Ranking substitutions in a minibinder against methionine--tRNA ligase subunit beta

The target was methionine--tRNA ligase subunit beta from Oscillospiraceae, possibly a single domain of that protein. Its binding site combined a loop bearing lysine and arginine with neighboring strands and loops that offered aromatic side chains, backbone hydrogen-bond partners and an aspartate.

Target sequence: MEPNELKQEPFKAEIELEDFQKLDFRVCQVVACEEVVKSRNFLKLTVNDGQGERTIMSTIRSYYKPEELVGKKIVVLVNLKPHKFCGVVSEGMLIAVDMPEQDDCKVLFAHDDCPVGQSVS

The starting design was a helical minibinder of 65 residues: SEREREARFYNQVAEALRNEDYERASQLIEDFEASYEAIAEIMERLYEEYPEQMARLEATYYPWR

Co-folded model of the target and the binder:
């Protein structure tokens, strides 16, 4: 019997290039990160998006301590409509690998030499 | 008193959670103002007593990681 291997989800349906081109992914640098008192599962990240600062809320608190994220460059979908939870507005979404069979989540980090605010495709 | 206001807040959120009224629960939590310590204590109690409902509340407004 071969060792157990992770099975991947089936591929999603095909899309047009125009659909992908609607998404605005940017390299952002984490300038602050803190736990959120009104939500136990969230970290509140303040990021430099190359043109200013924005707040990103993410349910990665179980997987990262704030000090692991400050200074890091991450990939953010910056044109997601803002969402508010418990008084905090999230202005985008960080990109991560969800690993539910390992009970884990890994943020995708950009190389240190990537310019802050650079488009990602 | 402040303790009575905090108790009413907890009971209102708990009732909204029991009714699966996540929009109401979210608005109540957003609007409530108190010291950091008071909010932390109340939120910990909500997570302890209504863990599944709090997870569903979070998923309703933040369905991503």
């Amino acid at each position: 019997m071969e060792p157990n291997e992770l099975k991947q989800e089936p591929f999603k349906a095909e899309i047009e290039l125009e659909d992908f081109q609607k998404l605005d992914f940017r390299v952002c640098q984490v300038v602050a990160c803190e736990e959120v008192v009104k939500s136990r599962n969230f970290l509140k990240l303040t990021v430099n998006d190359g043109q200013g600062e924005r707040t990103i809320m993410s349910t990665i608190r179980s997987y990262y301590k704030p000090e692991e994220l400050v200074g890091k460059k991450i990939v953010v979908l910056v044109n997601l409509k803002p969402h508010k939870f418990c008084g905090v507005v999230s202005e985008g979404m960080l990109i991560a690998v969800d690993m539910p069979e390992q009970d884990d989540c890994k943020v995708l980090f950009a190389h240190d030499d990537c310019p802050v605010g650079q488009s990602v495709s | 008193s402040e303790r009575e206001r905090e108790a009413r807040f907890y009971n209102q959120v708990a009732e909204a959670l029991r009714n699966e009224d996540y929009e109401r629960a979210s608005q109540l939590i957003e609007d409530f103002e108190a010291s950091y310590e008071a909010i932390a204590e109340i939120m910990e109690r909500l997570y302890e007593e209504y863990p599944e409902q709090m997870a569903r509340l979070e998923a309703t407004y933040y369905p991503w990681r």

All structures and outcomes here were computed predictions, and none was measured in an experiment. Each variant was made from the working design, meaning the best one so far, and compared with it.

The first variant combined Y47R and Y62K. In the binder's third helix, Y47 had hydrogen-bonded to target S39 and the backbone of R40, while Y62, in the fourth helix, lay against target F42, M57, F85 and S90. The variant ranked worse and was dropped. It had no reliable pose to inspect, but placing positive charges near an already basic loop may have been unfavorable.

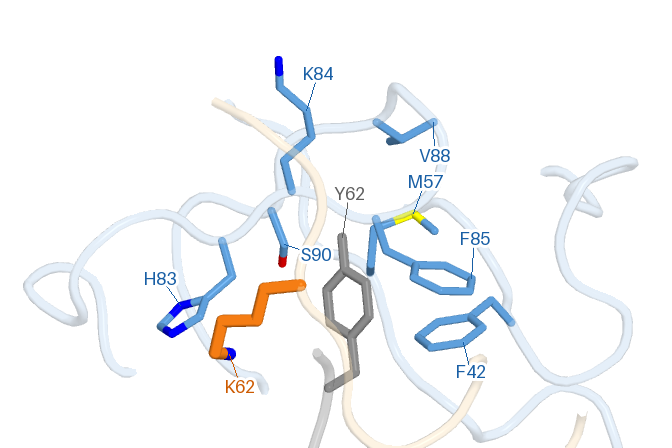
Y62K is overlaid on the earlier pose near target F42, M57 and F85, with the old side chain gray, the new one orange and target residues blue. These views use one predicted model apiece and draw its polar contacts as dashes; the text follows the consensus of the predictions, so the two can differ.

I29T, M43Q, Y61T and R65V came together. Binder I29 and M43 had touched target K38, Y61 had rested on target F85, and the terminal R65 had formed a salt bridge with target D98. This variant scored far below the working design and could not be placed with confidence. Loss of nonpolar surface at several points was a plausible cause, though no single substitution could be blamed.

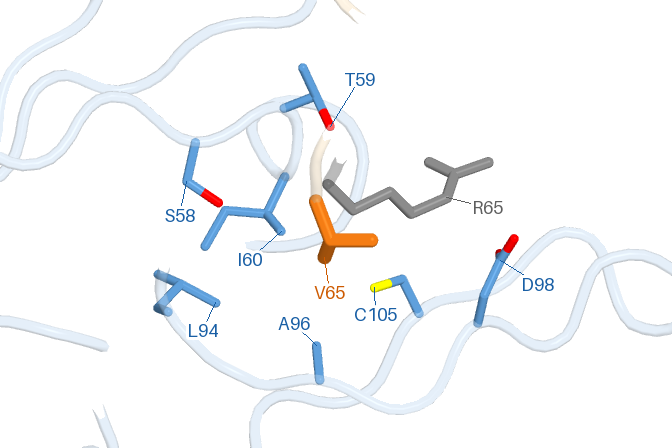
R65V is shown near target S58, T59, D98 and C105.

F32L changed a binder loop residue whose backbone hydrogen-bonded to target K38. The ranking hardly moved, and F32 stayed. Leucine made the same bond, as might be expected of a contact that uses only the main chain.

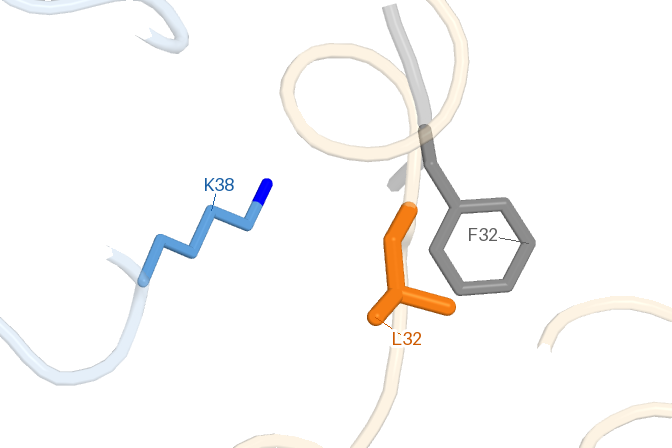
F32L is shown beside target K38.

M43V shortened a third-helix side chain that leaned on target K38. It scored about level with the working design and was not kept. Valine still reached the lysine, suggesting that a smaller nonpolar group was enough there.

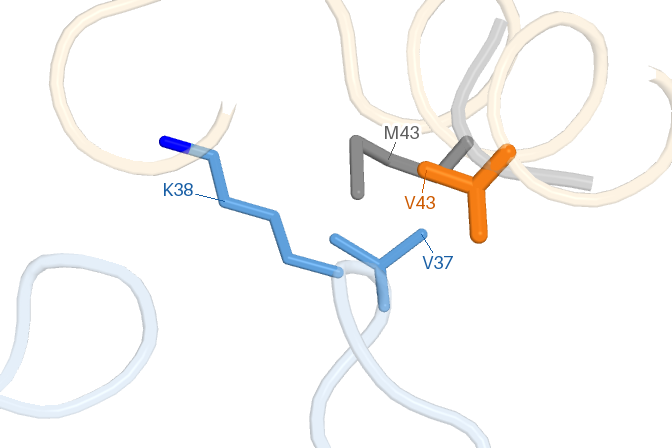
M43V is shown with target V37 and K38.

Y47Q replaced the tyrosine that touched and hydrogen-bonded to target S39 and R40. The substitution was computed to be roughly neutral, so Y47 remained. Glutamine kept contact with R40 but lost the hydrogen bonds, which implied that they had contributed little on balance.

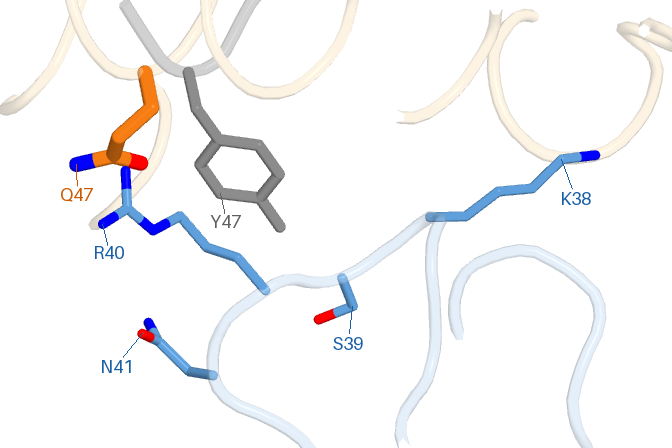
Y47Q is shown along the target loop from K38 to N41.

Y47W put a larger ring in place of the same tyrosine, beside target S39 and R40. This variant ranked better and became the working design. Tryptophan lay against R40 without the old hydrogen bonds, and its broad face probably suited the flat, charged end of arginine. Adjustments elsewhere may also have counted: binder E58 gained a hydrogen bond to the R40 backbone, and binder E30 traded its salt bridge with target K84 for a bond to the C86 backbone.

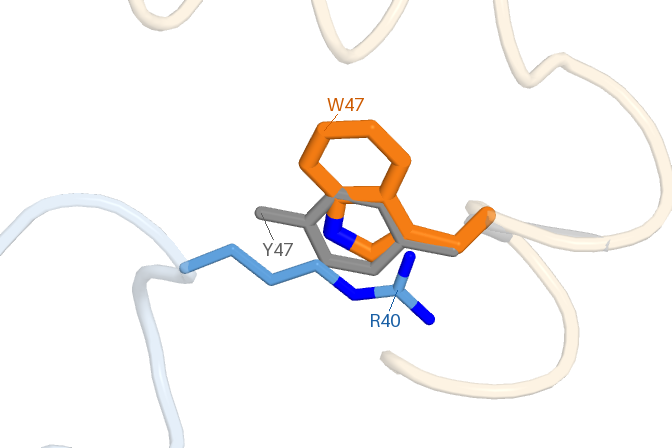
Y47W is shown beside target R40, with the old binder overlaid on the new pose.

W64Y altered the binder's tail, where tryptophan nestled against target L80, F85 and M93 and made a backbone hydrogen bond to T59. The variant underperformed in silico, and W64 was retained. The pose shifted, and tyrosine touched only M93. In this setting, the smaller and more polar ring seemed less able to cover the hydrophobic patch.

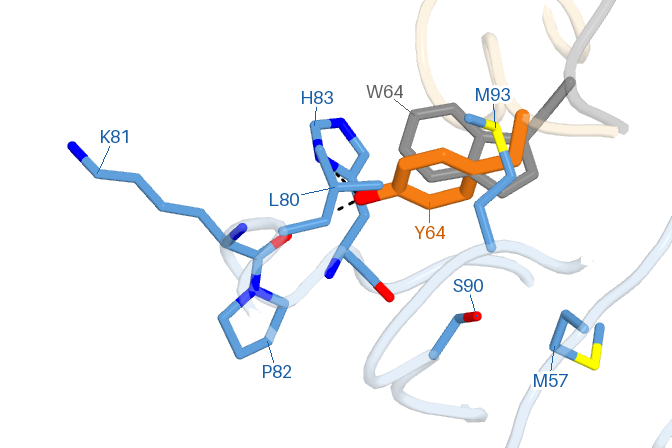
W64Y is shown among target M57, L80, H83 and M93.

R65I removed the arginine that paired with target D98, touched C105 and hydrogen-bonded to S58 and T59. The result ranked about the same, leaving R65 in place. Isoleucine touched D98 and bonded to S58 and T59 through its backbone. The salt bridge thus appeared dispensable, perhaps because water competes well for charges at a chain end.

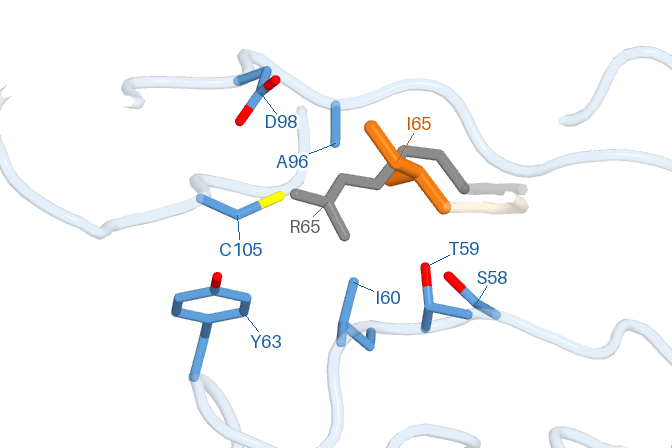
R65I is shown with target S58, T59, A96 and D98.

Another variant carried E30M, F32H, Y36W and Y62P. Binder E30 and F32 had made backbone hydrogen bonds to target K38, with E30 also bonding to C86 and G87. Y36 had touched target V37, and Y62 target F42 and C86. The combination ranked far worse and was discarded. No dependable pose emerged, so the cause stayed open, although methionine cannot reproduce the side-chain hydrogen bonds of glutamate.

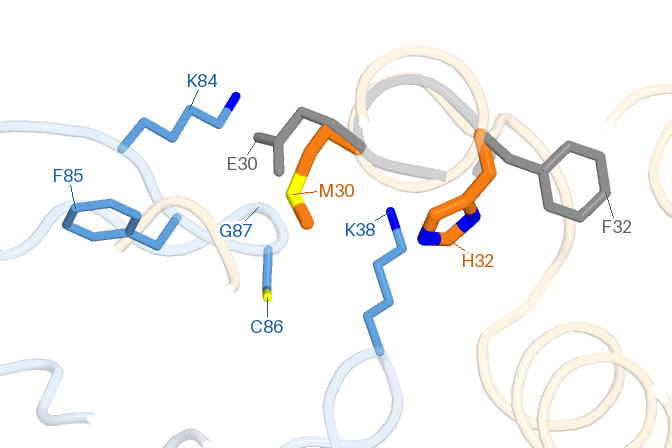
E30M and F32H are overlaid on the earlier pose near target K38, C86 and G87.

I39Y and Y62V enlarged a third-helix residue that met target V37 and K38 and shrank the one that met target F42 and C86. The pair was computed to be strongly unfavorable and was set aside, with its placement uncertain. Tyrosine may have crowded K38, or the branched valine may have fitted its helix poorly.

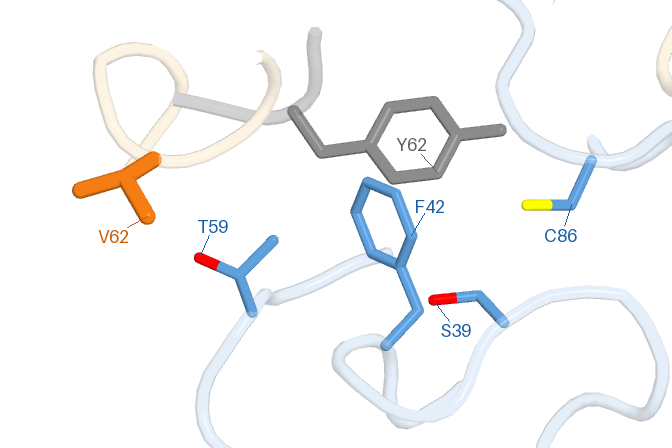
Y62V is overlaid on the earlier pose near target F42, T59 and C86.

E23A was paired with Y62D. Binder E23, in the second helix, had no lasting contact with the target, whereas Y62 touched target F42 and C86. This variant outperformed the working design in silico, and both substitutions were carried forward. Aspartate only grazed target N41 and T59, while binder Y61 picked up contact with C86. A ring was evidently not required at position 62, but these sparse contacts did not explain the gain, and the two substitutions were not separated.

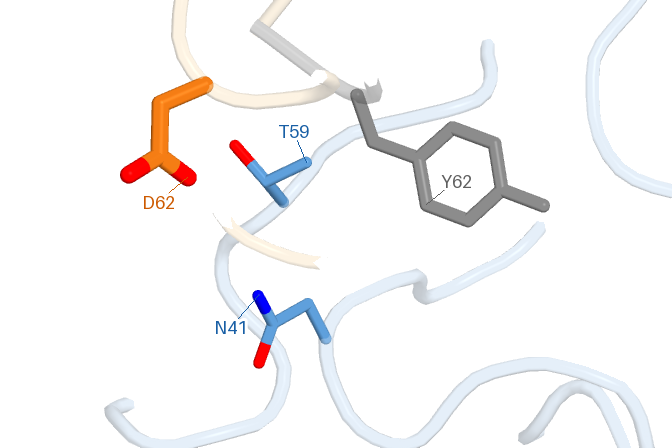
Y62D is shown near target N41 and T59, with the old binder overlaid on the new pose.

E30S, Y36R, I39L and D62P were then applied together. Binder E30 had touched target K84 and C86 while bonding to K38, Y36 had touched target V37, I39 had met both V37 and K38, and D62 had brushed target N41 and T59. The set scored above the working design and replaced it.

S30 kept the K38 bond and C86 contact and hydrogen-bonded to the backbone of target G87. R36 still met target V37, L39 met K38, and P62 rested on F85. Binder M43 also reached V37, and W64 gained hydrogen bonds to the backbone of target M57 and T59. A closer fit to the target's main chain may have helped, but the credit belonged to the group.

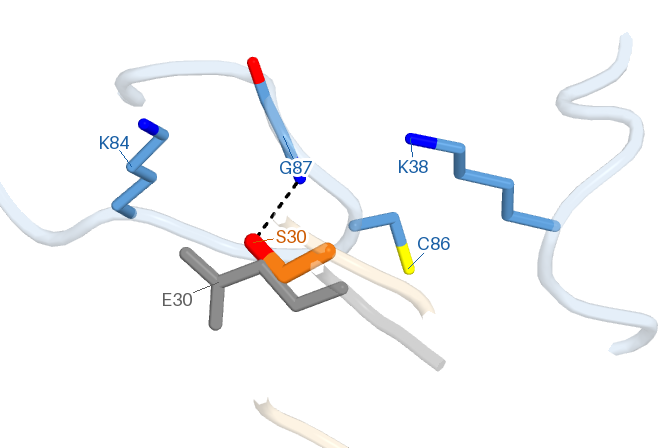
E30S is shown with target K38, K84, C86 and G87.

E58N changed a fourth-helix glutamate that hydrogen-bonded to target S39, N41 and the backbone of R40. On its own, this substitution ranked far worse, and E58 stayed. The variant had no trustworthy pose. Asparagine is shorter and uncharged, so it probably could not replace a carboxylate that gathered hydrogen bonds from this basic loop.

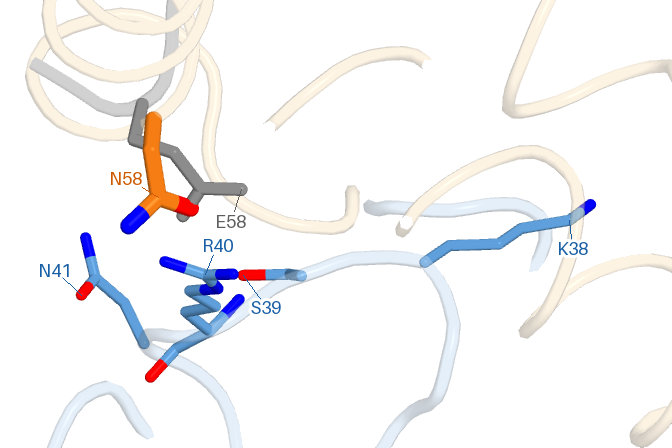
E58N is overlaid on the earlier pose beside target S39, R40 and N41.

R65L revisited the terminal arginine, which now bonded to target S58, T59 and L94, touched C105 and paired with D98. The variant scored about the same and was not adopted. Leucine made only glancing contacts with target M57 through I60 and with M93. As with isoleucine, this suggested that the arginine mattered less than its many contacts implied.

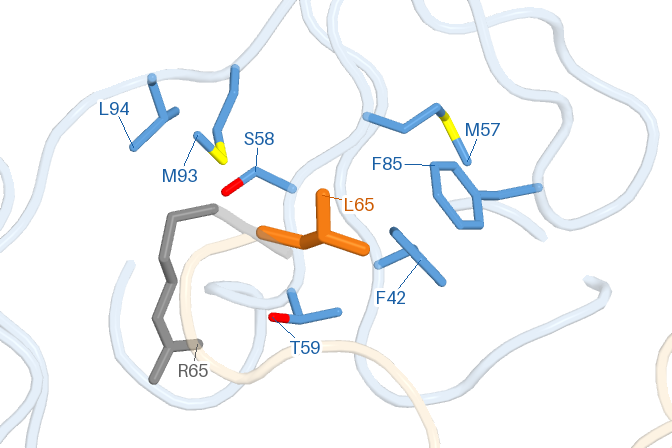
R65L is shown near target M57, S58, T59, M93 and L94.

P62D restored aspartate where proline had rested on target F85. It was computed to be favorable and entered the working design. Aspartate again only skimmed target N41 and T59, and binder E58, W64 and R65 each lost some hydrogen bonding, so direct contacts did not account for the result. Its negative charge may have complemented the nearby basic loop, or removing proline may have eased the helix. The comparison also suggested that the earlier group containing D62P had improved despite its proline.

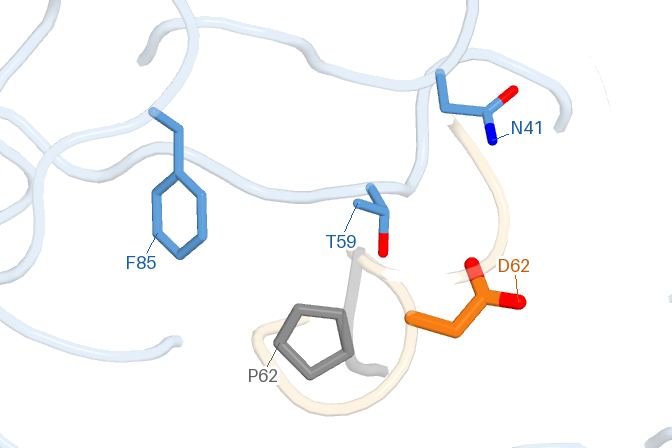
P62D is shown with target N41, T59 and F85.

Q27E, S30D, W47F and Y61M formed the next variant. Binder Q27 had no persistent target contact, S30 engaged target K38, C86 and G87, W47 covered target R40, and Y61 lay against target F42, F85 and C86. The variant ranked worse and was not carried forward. E27 made no steady contact either, D30 added a bond to the C86 backbone, F47 still met R40, and M61 lost C86. Reduced aromatic surface may have outweighed the hydrogen bonds gained at D30 and at binder R65, though the individual effects were unresolved.

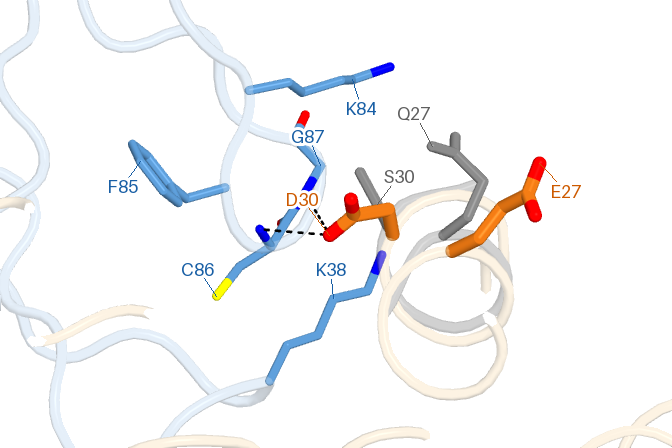
S30D and Q27E are shown near target K38, K84, C86 and G87.

S30T and E44Y changed the serine beside target K38, C86 and G87 and a third-helix glutamate with no steady partner on the target. Together they scored far below the working design, which was kept. No convincing pose was available to explain the drop. Threonine's extra methyl group might have crowded the target loop, but the new tyrosine or the lost negative charge could equally have been responsible.

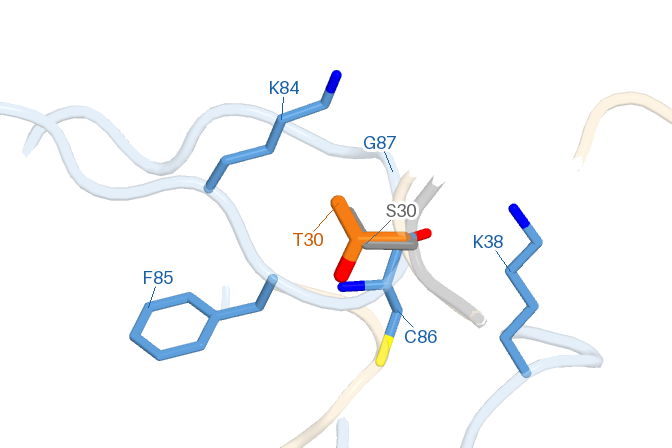
S30T is overlaid on the earlier pose near target K38, C86 and G87.

L39I was combined with W64Y. Binder L39 had touched target K38, and W64 by now lay against target H83 and F85. The pair ranked about level, and the working design was unchanged. Isoleucine reached both V37 and K38, while tyrosine preserved the H83 and F85 contacts. W64Y alone had been unfavorable earlier, so either the tail's new surroundings tolerated a smaller ring or L39I offset its cost.

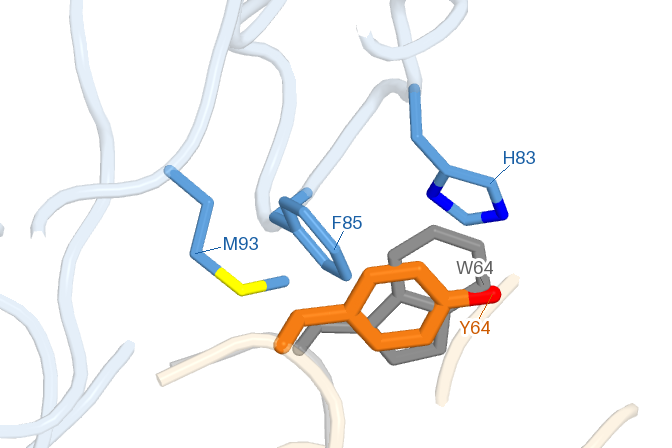
W64Y is shown with target H83, F85 and M93.

The best design overall was the one produced by P62D. It differed from the start by E23A, E30S, Y36R, I39L, Y47W and Y62D, ranked far better than the start, and had a confidently predicted interface.

Final sequence: SEREREARFYNQVAEALRNEDYARASQLISDFEASREALAEIMERLWEEYPEQMARLEATYDPWR

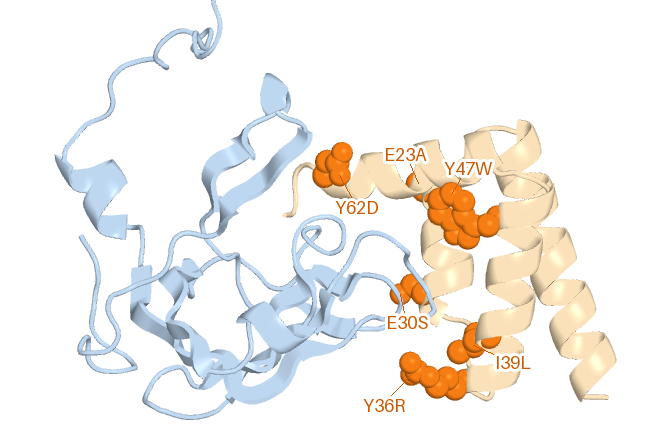
The whole final complex is shown with the target pale blue, the binder pale orange and the side chains that differ from the start as orange spheres.

Taken together, the predictions favored a binder that enclosed the target loop from V37 to N41. Target K38 was held by the backbone of binder positions 29, 30 and 32 and flanked by aliphatic side chains at 29, 39 and 43. The clearest side-chain preferences, each supported by a single substitution, were glutamate over asparagine at 58 to bond with the loop, tryptophan over tyrosine at 47 to cover target R40, and aspartate over proline at 62 despite its slight contact.

Around target F85, the favored design kept aromatic rings at binder positions 61 and 64, with tryptophan the safer choice at 64, and placed serine at 30 beside target C86 and G87. The evidence for 30 and 61 came only from combined substitutions. Positions 32, 43 and 65 accepted the aliphatic replacements tried singly. The predictions argued most directly against trading E58 for a shorter, neutral residue. More tentatively, they disfavored positive charges at 47 and 62, added bulk at 30 or 39, and the removal of several nonpolar contacts at once.